User: The target is the bacterial ribosome-associated translation inhibitor RaiA.

Target sequence: MEMRISARHFELDSAIKSYAEKRLGDIDKYFNRITDAELILTKENYRYTAELILSVPQRKLMAKATDDELTVALDMLSTKIEAQLSKFKEKLKNHRP

Starting antibody Fv, numbered sequentially along each chain: VH: EVKLEESGGGLVQPGGSMKLSCAASGFDFSLYRMDWVRQSPEKGLEWVAEINAKLVGGAIHYAESVKGRFTVSRDDSKSSVYLQMNSLRAEDTGIYYCSGRSLGYWGQGTLVTVSA VL: QVVLTQSPGIMSASPGEKVTITCSASSSLNYMYWFQQKPGTSPKLWIYSTSNLFSGVPARFRGSGSGTSYSLTISRMEAEDAATYYCQQSTYMPLTFGGGTKLEIK

The predicted pose of the binder on its target:
């Protein structure tokens, strides 16, 4: 799946895009019904916030991580979204007739 | 296994110079910021300098107490970071740690003693 | 620069006791880091982003706080927890550390 990546308050370099795609590109393995993915990277002062918004059946999942190092914020974000997808996947199993 | 190994410390007279080195392995060095942090009984832990990954622009920052005297650099091909210290003062005495990935990885430290 | 004030500077605790170490900041922060250091060794990242335990850190540790007030809590003191603990902030340049809290076992 293709992930849209945008940056606020800093220039989005192709190397940053490649890292984000590498770090977050495997979320399809967790849950194959993701229909849209948007990654928003924001720099404010001496820190970076990475926010991922996923469209899944009937809702959006959102995870956010902040660190003074962009690559670490992305690493943390990957861990958080994997946990949320795992939890969402369990809820779908429990609600099936 | 992550390893950071500092070297180059020792005894130096005030006004002297010294270059510290830090060799890294076990992680993708080029993707992460590297820091120098020093420790002394008088001042505790004190951040000295950072050098960011080229990926995010490679910005370099120094503590005010060392600005103009110290120079940090990195060589991604050797997975190494360096601290060139000039015009050394007694207050620069301490254990110097190399640290990486938002202070998540630390070396063992190298002792720098600035004394007449 | 942001001054981090740790309290207490030194404390003792018996095995099984609840321990709380505090860190006050001179300016409002977004998150706090905590480090553990034992004599003769380098600092180790212990808690990151206020409340997340670093890899290998026992579940009896907890980090909390916001704004200008942060804490590290040990639910049940064990002998191996005797160490000096430092708080550290990266919200504002330059990066600054607290003065440390030396935690001893009784």
């Amino acid at each position: 799946m293709e992930m849209r990546i945008s940056a606020r308050h800093f220039e989005l370099d192709s190397a940053i895009k490649s890292y984000a795609e590498k770090r977050l590109g495997d979320i399809d393995k967790y849950f194959n019904r993701i229909t849209d993915a948007e990654l928003i990277l924001t720099k404010e002062n001496y820190r970076y916030t990475a926010e991922l918004i996923l469209s899944v059946p009937q809702r959006k999942l959102m995870a956010k991580a902040t660190d003074d190092e962009l690559t670490v914020a992305l690493d943390m974000l990957s861990t958080k979204i994997e946990a949320q997808l795992s939890k969402f996947k369990e809820k779908l199993k429990n609600h099936r007739p | 296994e992550v390893k950071l190994e500092e070297s180059g410390g020792g005894l130096v007279q005030p006004g002297g110079s010294m270059k510290l080195s830090c060799a890294a392995s076990g992680f993708d060095f080029s993707l992460y910021r590297m820091d120098w942090v020093r420790q002394s009984p008088e001042k505790g832990l004190e951040w000295v300098a950072e050098i960011n990954a080229k990926l995010v622009g490679g910005a370099i920052h120094y503590a005010e107490s060392v600005k103009g005297r110290f120079t940090v650099s990195r060589d991604d091909s050797k997975s190494s970071v360096y601290l060139q210290m000039n015009s050394l003062r007694a207050e620069d005495t301490g254990i110097y740690y190399c640290s990486g990935r938002s202070l998540g990885y630390w070396g063992q430290g190298t002792l720098v003693t600035v004394s007449a | 620069q942001v001054v981090l004030t740790q309290s207490p500077g030194i404390m003792s605790a018996s095995p099984g006791e609840k321990v709380t170490i505090t860190c006050s900041a001179s300016s409002s922060l977004n998150y706090m880091y905590w480090f553990q250091q034992k004599p003769g060794t380098s600092p180790k990242l212990w808690i990151y982003s206020t409340s997340n335990l670093f890899s290998g850190v026992p579940a009896r540790f907890r980090g909390s706080g916001s704004g200008t007030s942060y804490s590290l809590t040990i639910s049940r003191m064990e002998a191996e927890d005797a160490a000096t603990y430092y708080c550290q902030q990266s919200t504002y340049m330059p990066l600054t550390f607290g003065g440390g809290t030396k935690l001893e076992i009784k």

Expert: All structures and binding changes here are a model's predictions for each variant, not measurements.

User: What happens with heavy-chain Y32S and light-chain M93N?

Expert: This candidate is predicted to bind far more weakly than the start. Heavy-chain Y32 originally rests against target E69, T71 and V72 and hydrogen-bonds to D75, while light-chain M93 touches target Y46. With the smaller, polar replacements, the model cannot place the antibody reliably. Lost packing is a plausible cause, at either position or both.

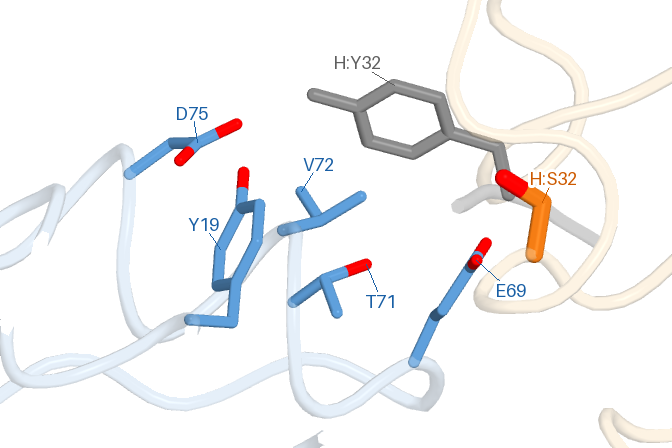
Heavy-chain Y32S, with the old side chain gray, the new one orange, and target Y19, E69, T71, V72 and D75 blue. Only one of the repeated predictions is pictured each time, with dashes for its possible hydrogen bonds; only those that persist from model to model count as bonds in the text.

User: What about heavy-chain R101M with light-chain N30D?

Expert: Predicted binding is about unchanged, so the start remains the working design. Methionine gives up the arginine's salt bridge to target D75 and only grazes V72, while the aspartate gains a salt bridge to target R47. The loss and gain may cancel.

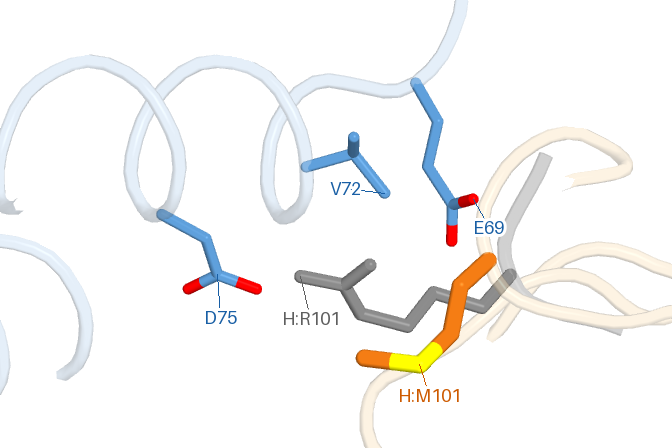
Heavy-chain R101M beside target E69, V72 and D75.

User: How does light-chain L95Y fare alone?

Expert: It comes out behind in the prediction. The leucine in CDR-L3 lies against target Y46, and tyrosine may be too bulky there, though no dependable complex emerges to confirm that.

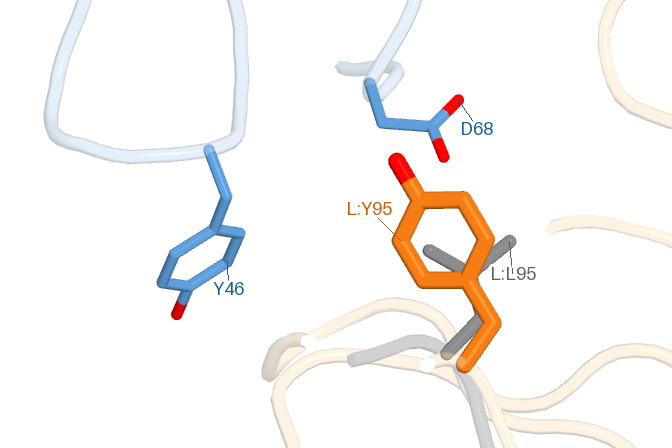
Light-chain L95Y near target Y46 and D68.

User: And heavy-chain R33N?

Expert: It is expected to be a weaker binder. Asparagine keeps the backbone hydrogen bond to target E69 and sits against that residue, but the salt bridge to D68 disappears. This acidic stretch of the target seems to prefer a positive partner.

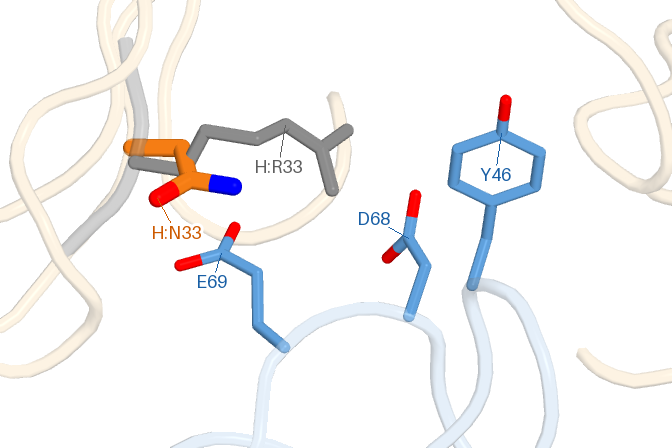
Heavy-chain R33N with target Y46, D68 and E69.

User: What do heavy-chain L31G and light-chain Y31F do together?

Expert: They come out about level in the prediction and are not kept. Glycine loses contact with target Y19 but retains the backbone hydrogen bond to T71, and a new salt bridge from heavy-chain D28 to target K22 may compensate. Phenylalanine covers target R47 and T66 as tyrosine does, suggesting the hydroxyl is dispensable.

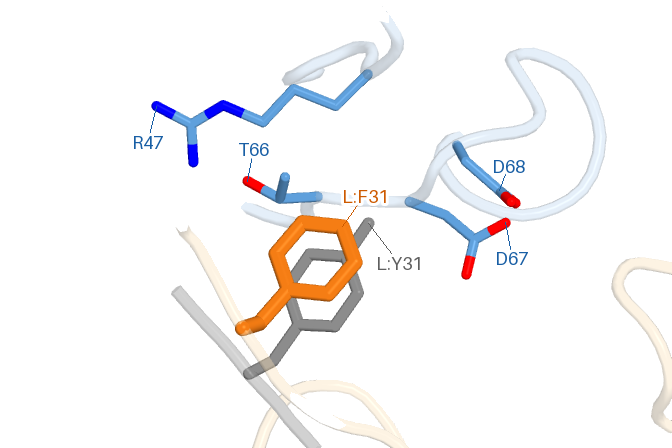
Light-chain Y31F alongside target R47, T66, D67 and D68.

User: Does light-chain S90Y change anything?

Expert: Expected binding stays much the same, and serine remains. Tyrosine gives up the hydrogen bond to target D68 but still touches it and also reaches Y46, apparently an even exchange of polar contact for packing.

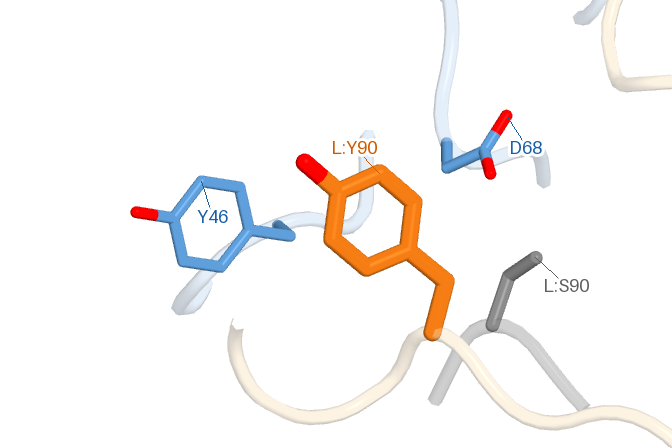
Light-chain S90Y next to target Y46 and D68.

User: How about heavy-chain R33P with light-chain Y48F?

Expert: This candidate falls far behind in the prediction. It has no trustworthy bound structure, but proline lacks both the charge that pairs with target D68 and a backbone NH, which could cost the hydrogen bond to E69. Light-chain Y48, a framework residue touching target M76, changes too, so proline cannot take all the blame with certainty.

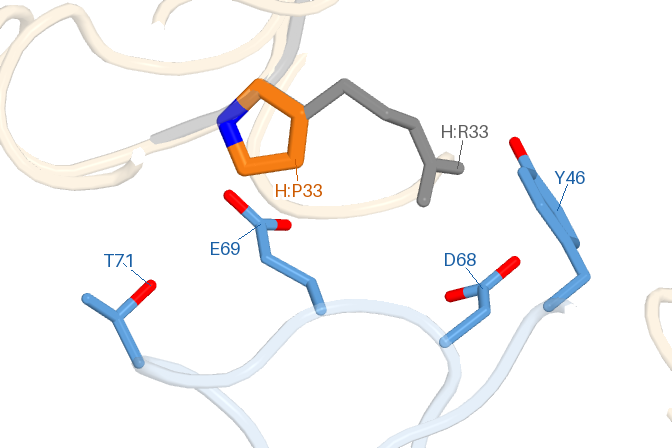
Heavy-chain R33P laid onto the earlier design's pose, with target Y46, D68, E69 and T71.

User: What if light-chain N30D is paired with light-chain T91R?

Expert: The pair is predicted to bind more tightly, and both mutations enter the working design. Aspartate turns a glancing contact with target R47 into a salt bridge, and light-chain S90 gains hydrogen bonds to the same arginine. Light-chain R91 only skims target N45, Y46 and R47, much as threonine skims Y46. Charge pairing is the likelier explanation, though this candidate cannot separate the mutations.

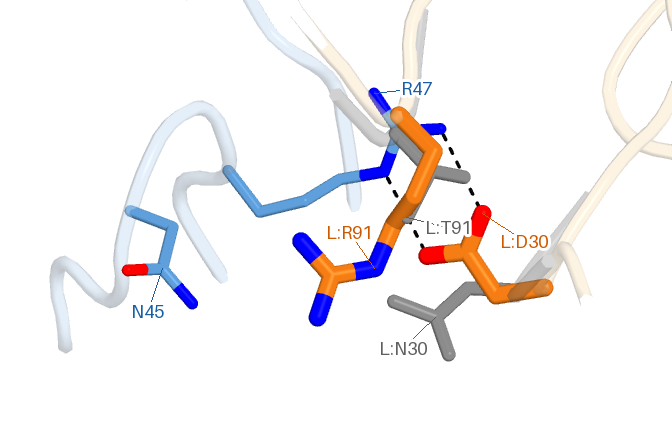
Light-chain T91R and N30D with target N45 and R47.

User: From there, what do light-chain Y31K and L95T give?

Expert: The model expects a weaker binder. Lysine preserves the tyrosine's contact with target T66, but the shorter threonine no longer holds against target Y46. That loss may explain the result, although the lysine could contribute.

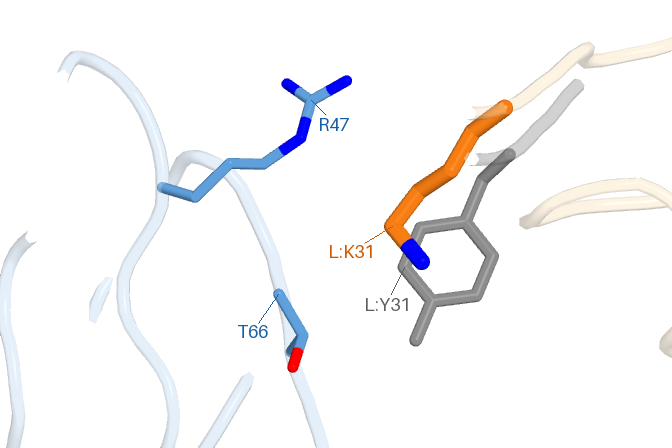
Light-chain Y31K beside target R47 and T66.

User: And heavy-chain L31N by itself?

Expert: It comes out ahead in the prediction and joins the working design. Like leucine, asparagine leans on target Y19 and hydrogen-bonds through the backbone to T71, so the contacts do not explain the gain.

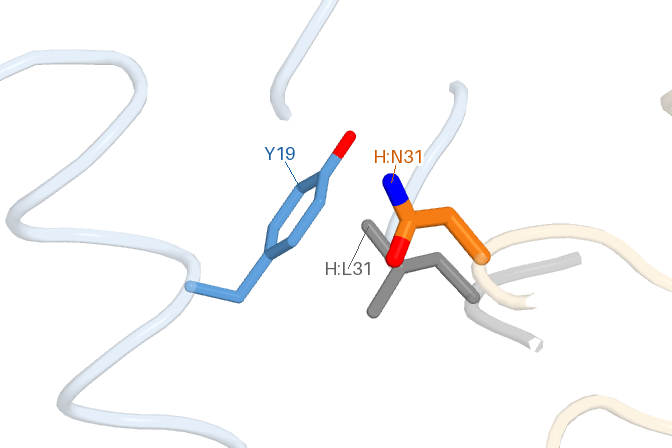
Heavy-chain L31N next to target Y19.

User: What about heavy-chain N31L together with heavy-chain R101M?

Expert: Binding is predicted to weaken. Leucine keeps the contacts with target Y19 and T71 but undoes the previous favorable mutation. Methionine again forfeits the salt bridge to target D75 and only brushes E69 and V72. Either change could be responsible.

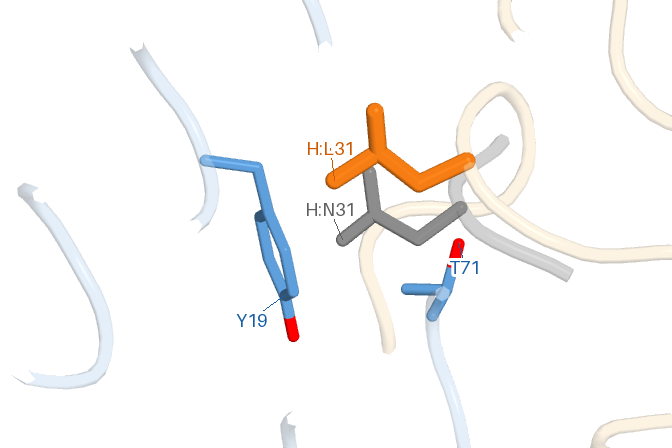
Heavy-chain N31L with target Y19 and T71.

User: How do heavy-chain Y32P and light-chain R91K compare with the working design?

Expert: They are expected to make a far weaker binder. The model finds no convincing arrangement, so only the old contacts offer clues. Proline removes the ring seated on target E69, T71, V72 and D75 and may distort CDR-H1. Light-chain R91 has only marginal contacts, making its replacement the less likely cause.

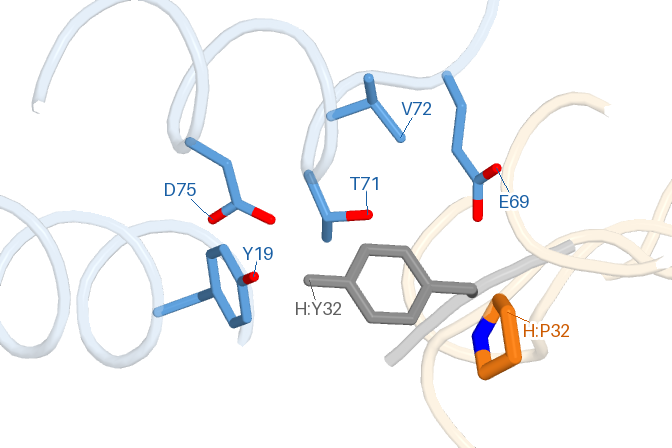
Heavy-chain Y32P among target Y19, E69, T71, V72 and D75.

User: And heavy-chain Y32D with light-chain L95S?

Expert: The prediction puts this candidate far behind. Its binding geometry is uncertain, but aspartate would replace an aromatic ring with negative charge near target E69 and D75, while serine would offer little surface to target Y46. Both could hurt.

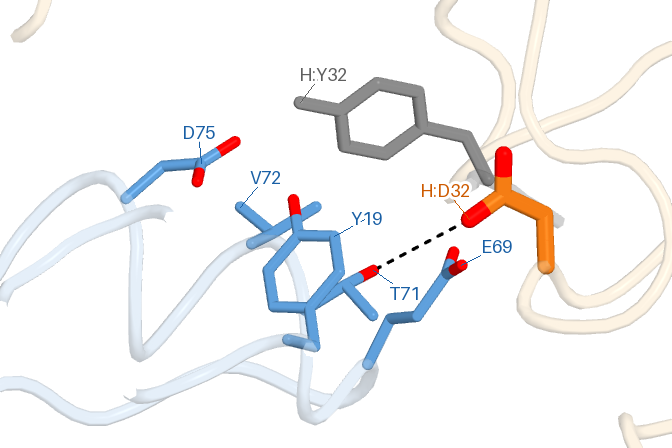
Heavy-chain Y32D near target Y19, E69, T71, V72 and D75.

User: What does the reversion light-chain D30N do?

Expert: It is predicted to bind more weakly. Asparagine makes no lasting contact with the target, so the salt bridge to R47 goes, along with the hydrogen bonds from light-chain S90 to that residue. This isolates the aspartate's contribution, at least with light-chain R91 present.

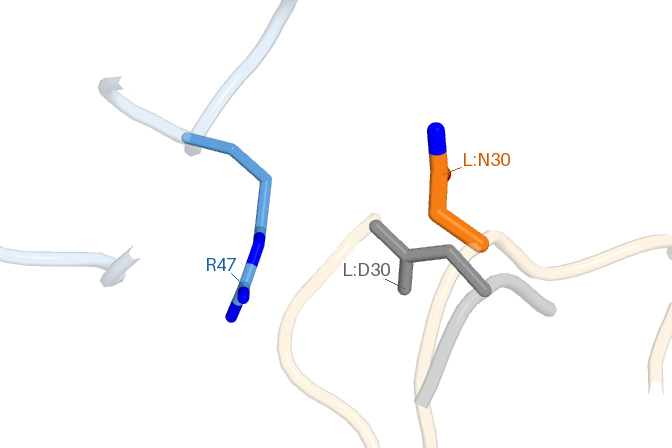
Light-chain D30N beside target R47.

User: What comes of heavy-chain N31D plus light-chain M93L?

Expert: This candidate is expected to be a stronger binder and becomes the working design. Aspartate keeps the contacts with target Y19 and T71 and adds a salt bridge to K22, on a target helix. Leucine takes over methionine's contact with target Y46. The new charge pair is the visible difference, but either mutation might help.

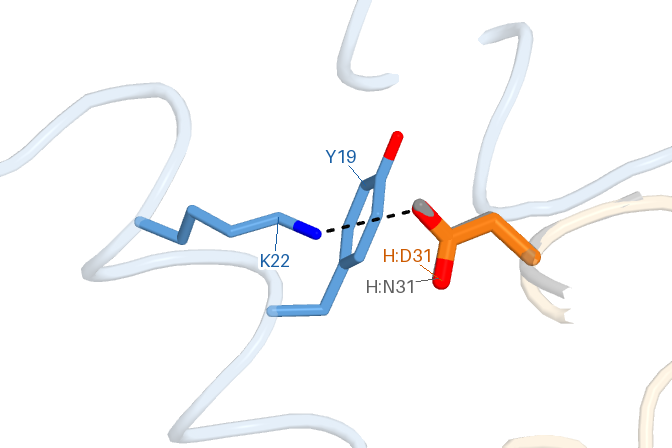
Heavy-chain N31D with target Y19 and K22.

User: How about heavy-chain D31N with light-chain L95Q?

Expert: Together they come out behind in the prediction. Asparagine loses the salt bridge to target K22, and glutamine fails to maintain leucine's contact with target Y46. New hydrogen bonds, from light-chain Y31 to the target D68 backbone and from light-chain Y33 to target D67, apparently do not make up the difference.

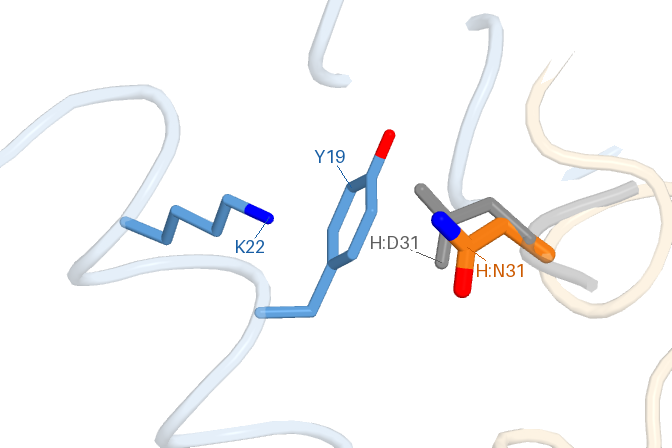
Heavy-chain D31N near target Y19 and K22.

User: And heavy-chain D31N alone?

Expert: Predicted binding is weaker here too. The contacts with target Y19 and T71 survive, and only the K22 salt bridge is lost. Since the two side chains are similar in size, the aspartate's advantage probably lies in its charge.

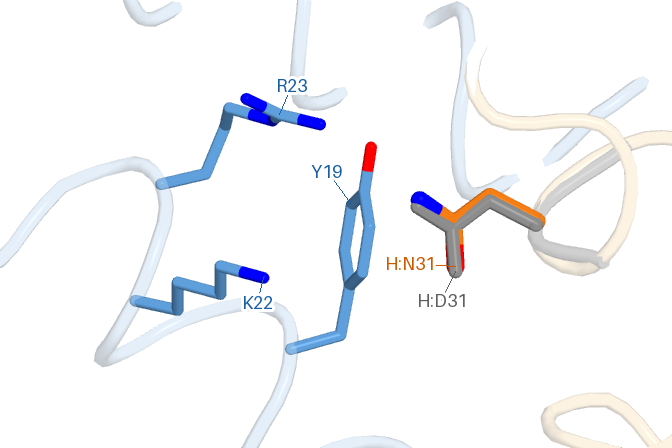
Heavy-chain D31N alongside target Y19, K22 and R23.

User: What happens with heavy-chain S102V and light-chain Y31A?

Expert: The candidate is predicted to bind far more weakly. The CDR-H3 serine hydrogen-bonds to target D67, D68 and E69, whereas valine, lacking a hydroxyl, simply rests against D67 and V72. Alanine loses the ring's packing on target R47 and T66, scarcely reaching R47, and heavy-chain R101 loses contact with target V72. Both mutations plausibly contribute.

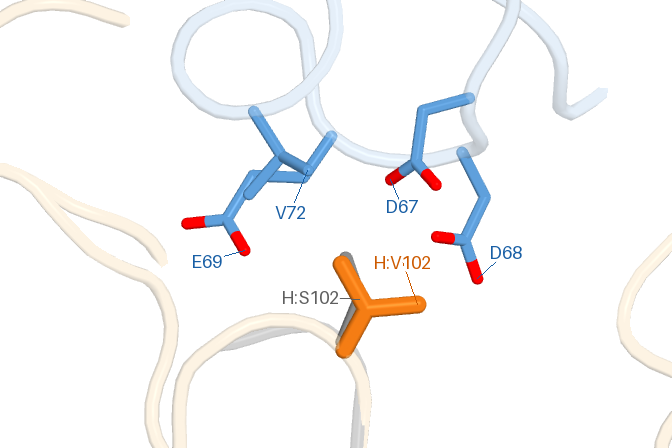
Heavy-chain S102V with target D67, D68, E69 and V72.

User: Which design is best overall?

Expert: The working design with heavy-chain L31D and light-chain N30D, T91R and M93L. It is predicted to bind far more tightly than the start, with a confidently modelled interface.

Final sequence: VH: EVKLEESGGGLVQPGGSMKLSCAASGFDFSDYRMDWVRQSPEKGLEWVAEINAKLVGGAIHYAESVKGRFTVSRDDSKSSVYLQMNSLRAEDTGIYYCSGRSLGYWGQGTLVTVSA VL: QVVLTQSPGIMSASPGEKVTITCSASSSLDYMYWFQQKPGTSPKLWIYSTSNLFSGVPARFRGSGSGTSYSLTISRMEAEDAATYYCQQSRYLPLTFGGGTKLEIK

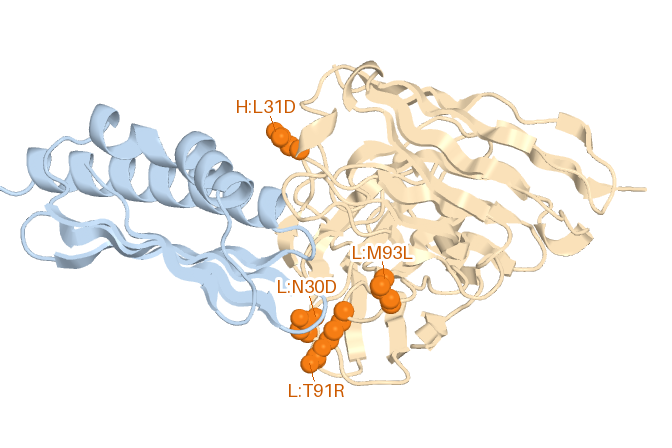
The whole final complex, with the target pale blue, the antibody pale orange and side chains that differ from the start as orange spheres.

User: So what does this target want from a binder?

Expert: The predictions favor matching its charges. The target's acidic D67, D68 and E69 suit a small hydrogen-bonding residue at heavy-chain 102 and arginine at heavy-chain 33. Heavy-chain R101 pairs with target D75, though its value is never isolated. Target K22 and R47 favor aspartates at heavy-chain 31 and light-chain 30 respectively, each supported by a single reversion.

For packing, the predictions favor keeping tyrosine at heavy-chain 32, leucine at light-chain 95 against target Y46, and probably an aromatic ring at light-chain 31. Light-chain R91 and L93 are carried along without separate evidence of benefit.

They argue against neutralizing heavy-chain R33 or either aspartate, and against bulky or polar replacements at light-chain 95. On the evidence of paired mutations only, they also disfavor proline at heavy-chain 32 or 33, losing the ring at heavy-chain 32, and a hydrophobic replacement for heavy-chain S102.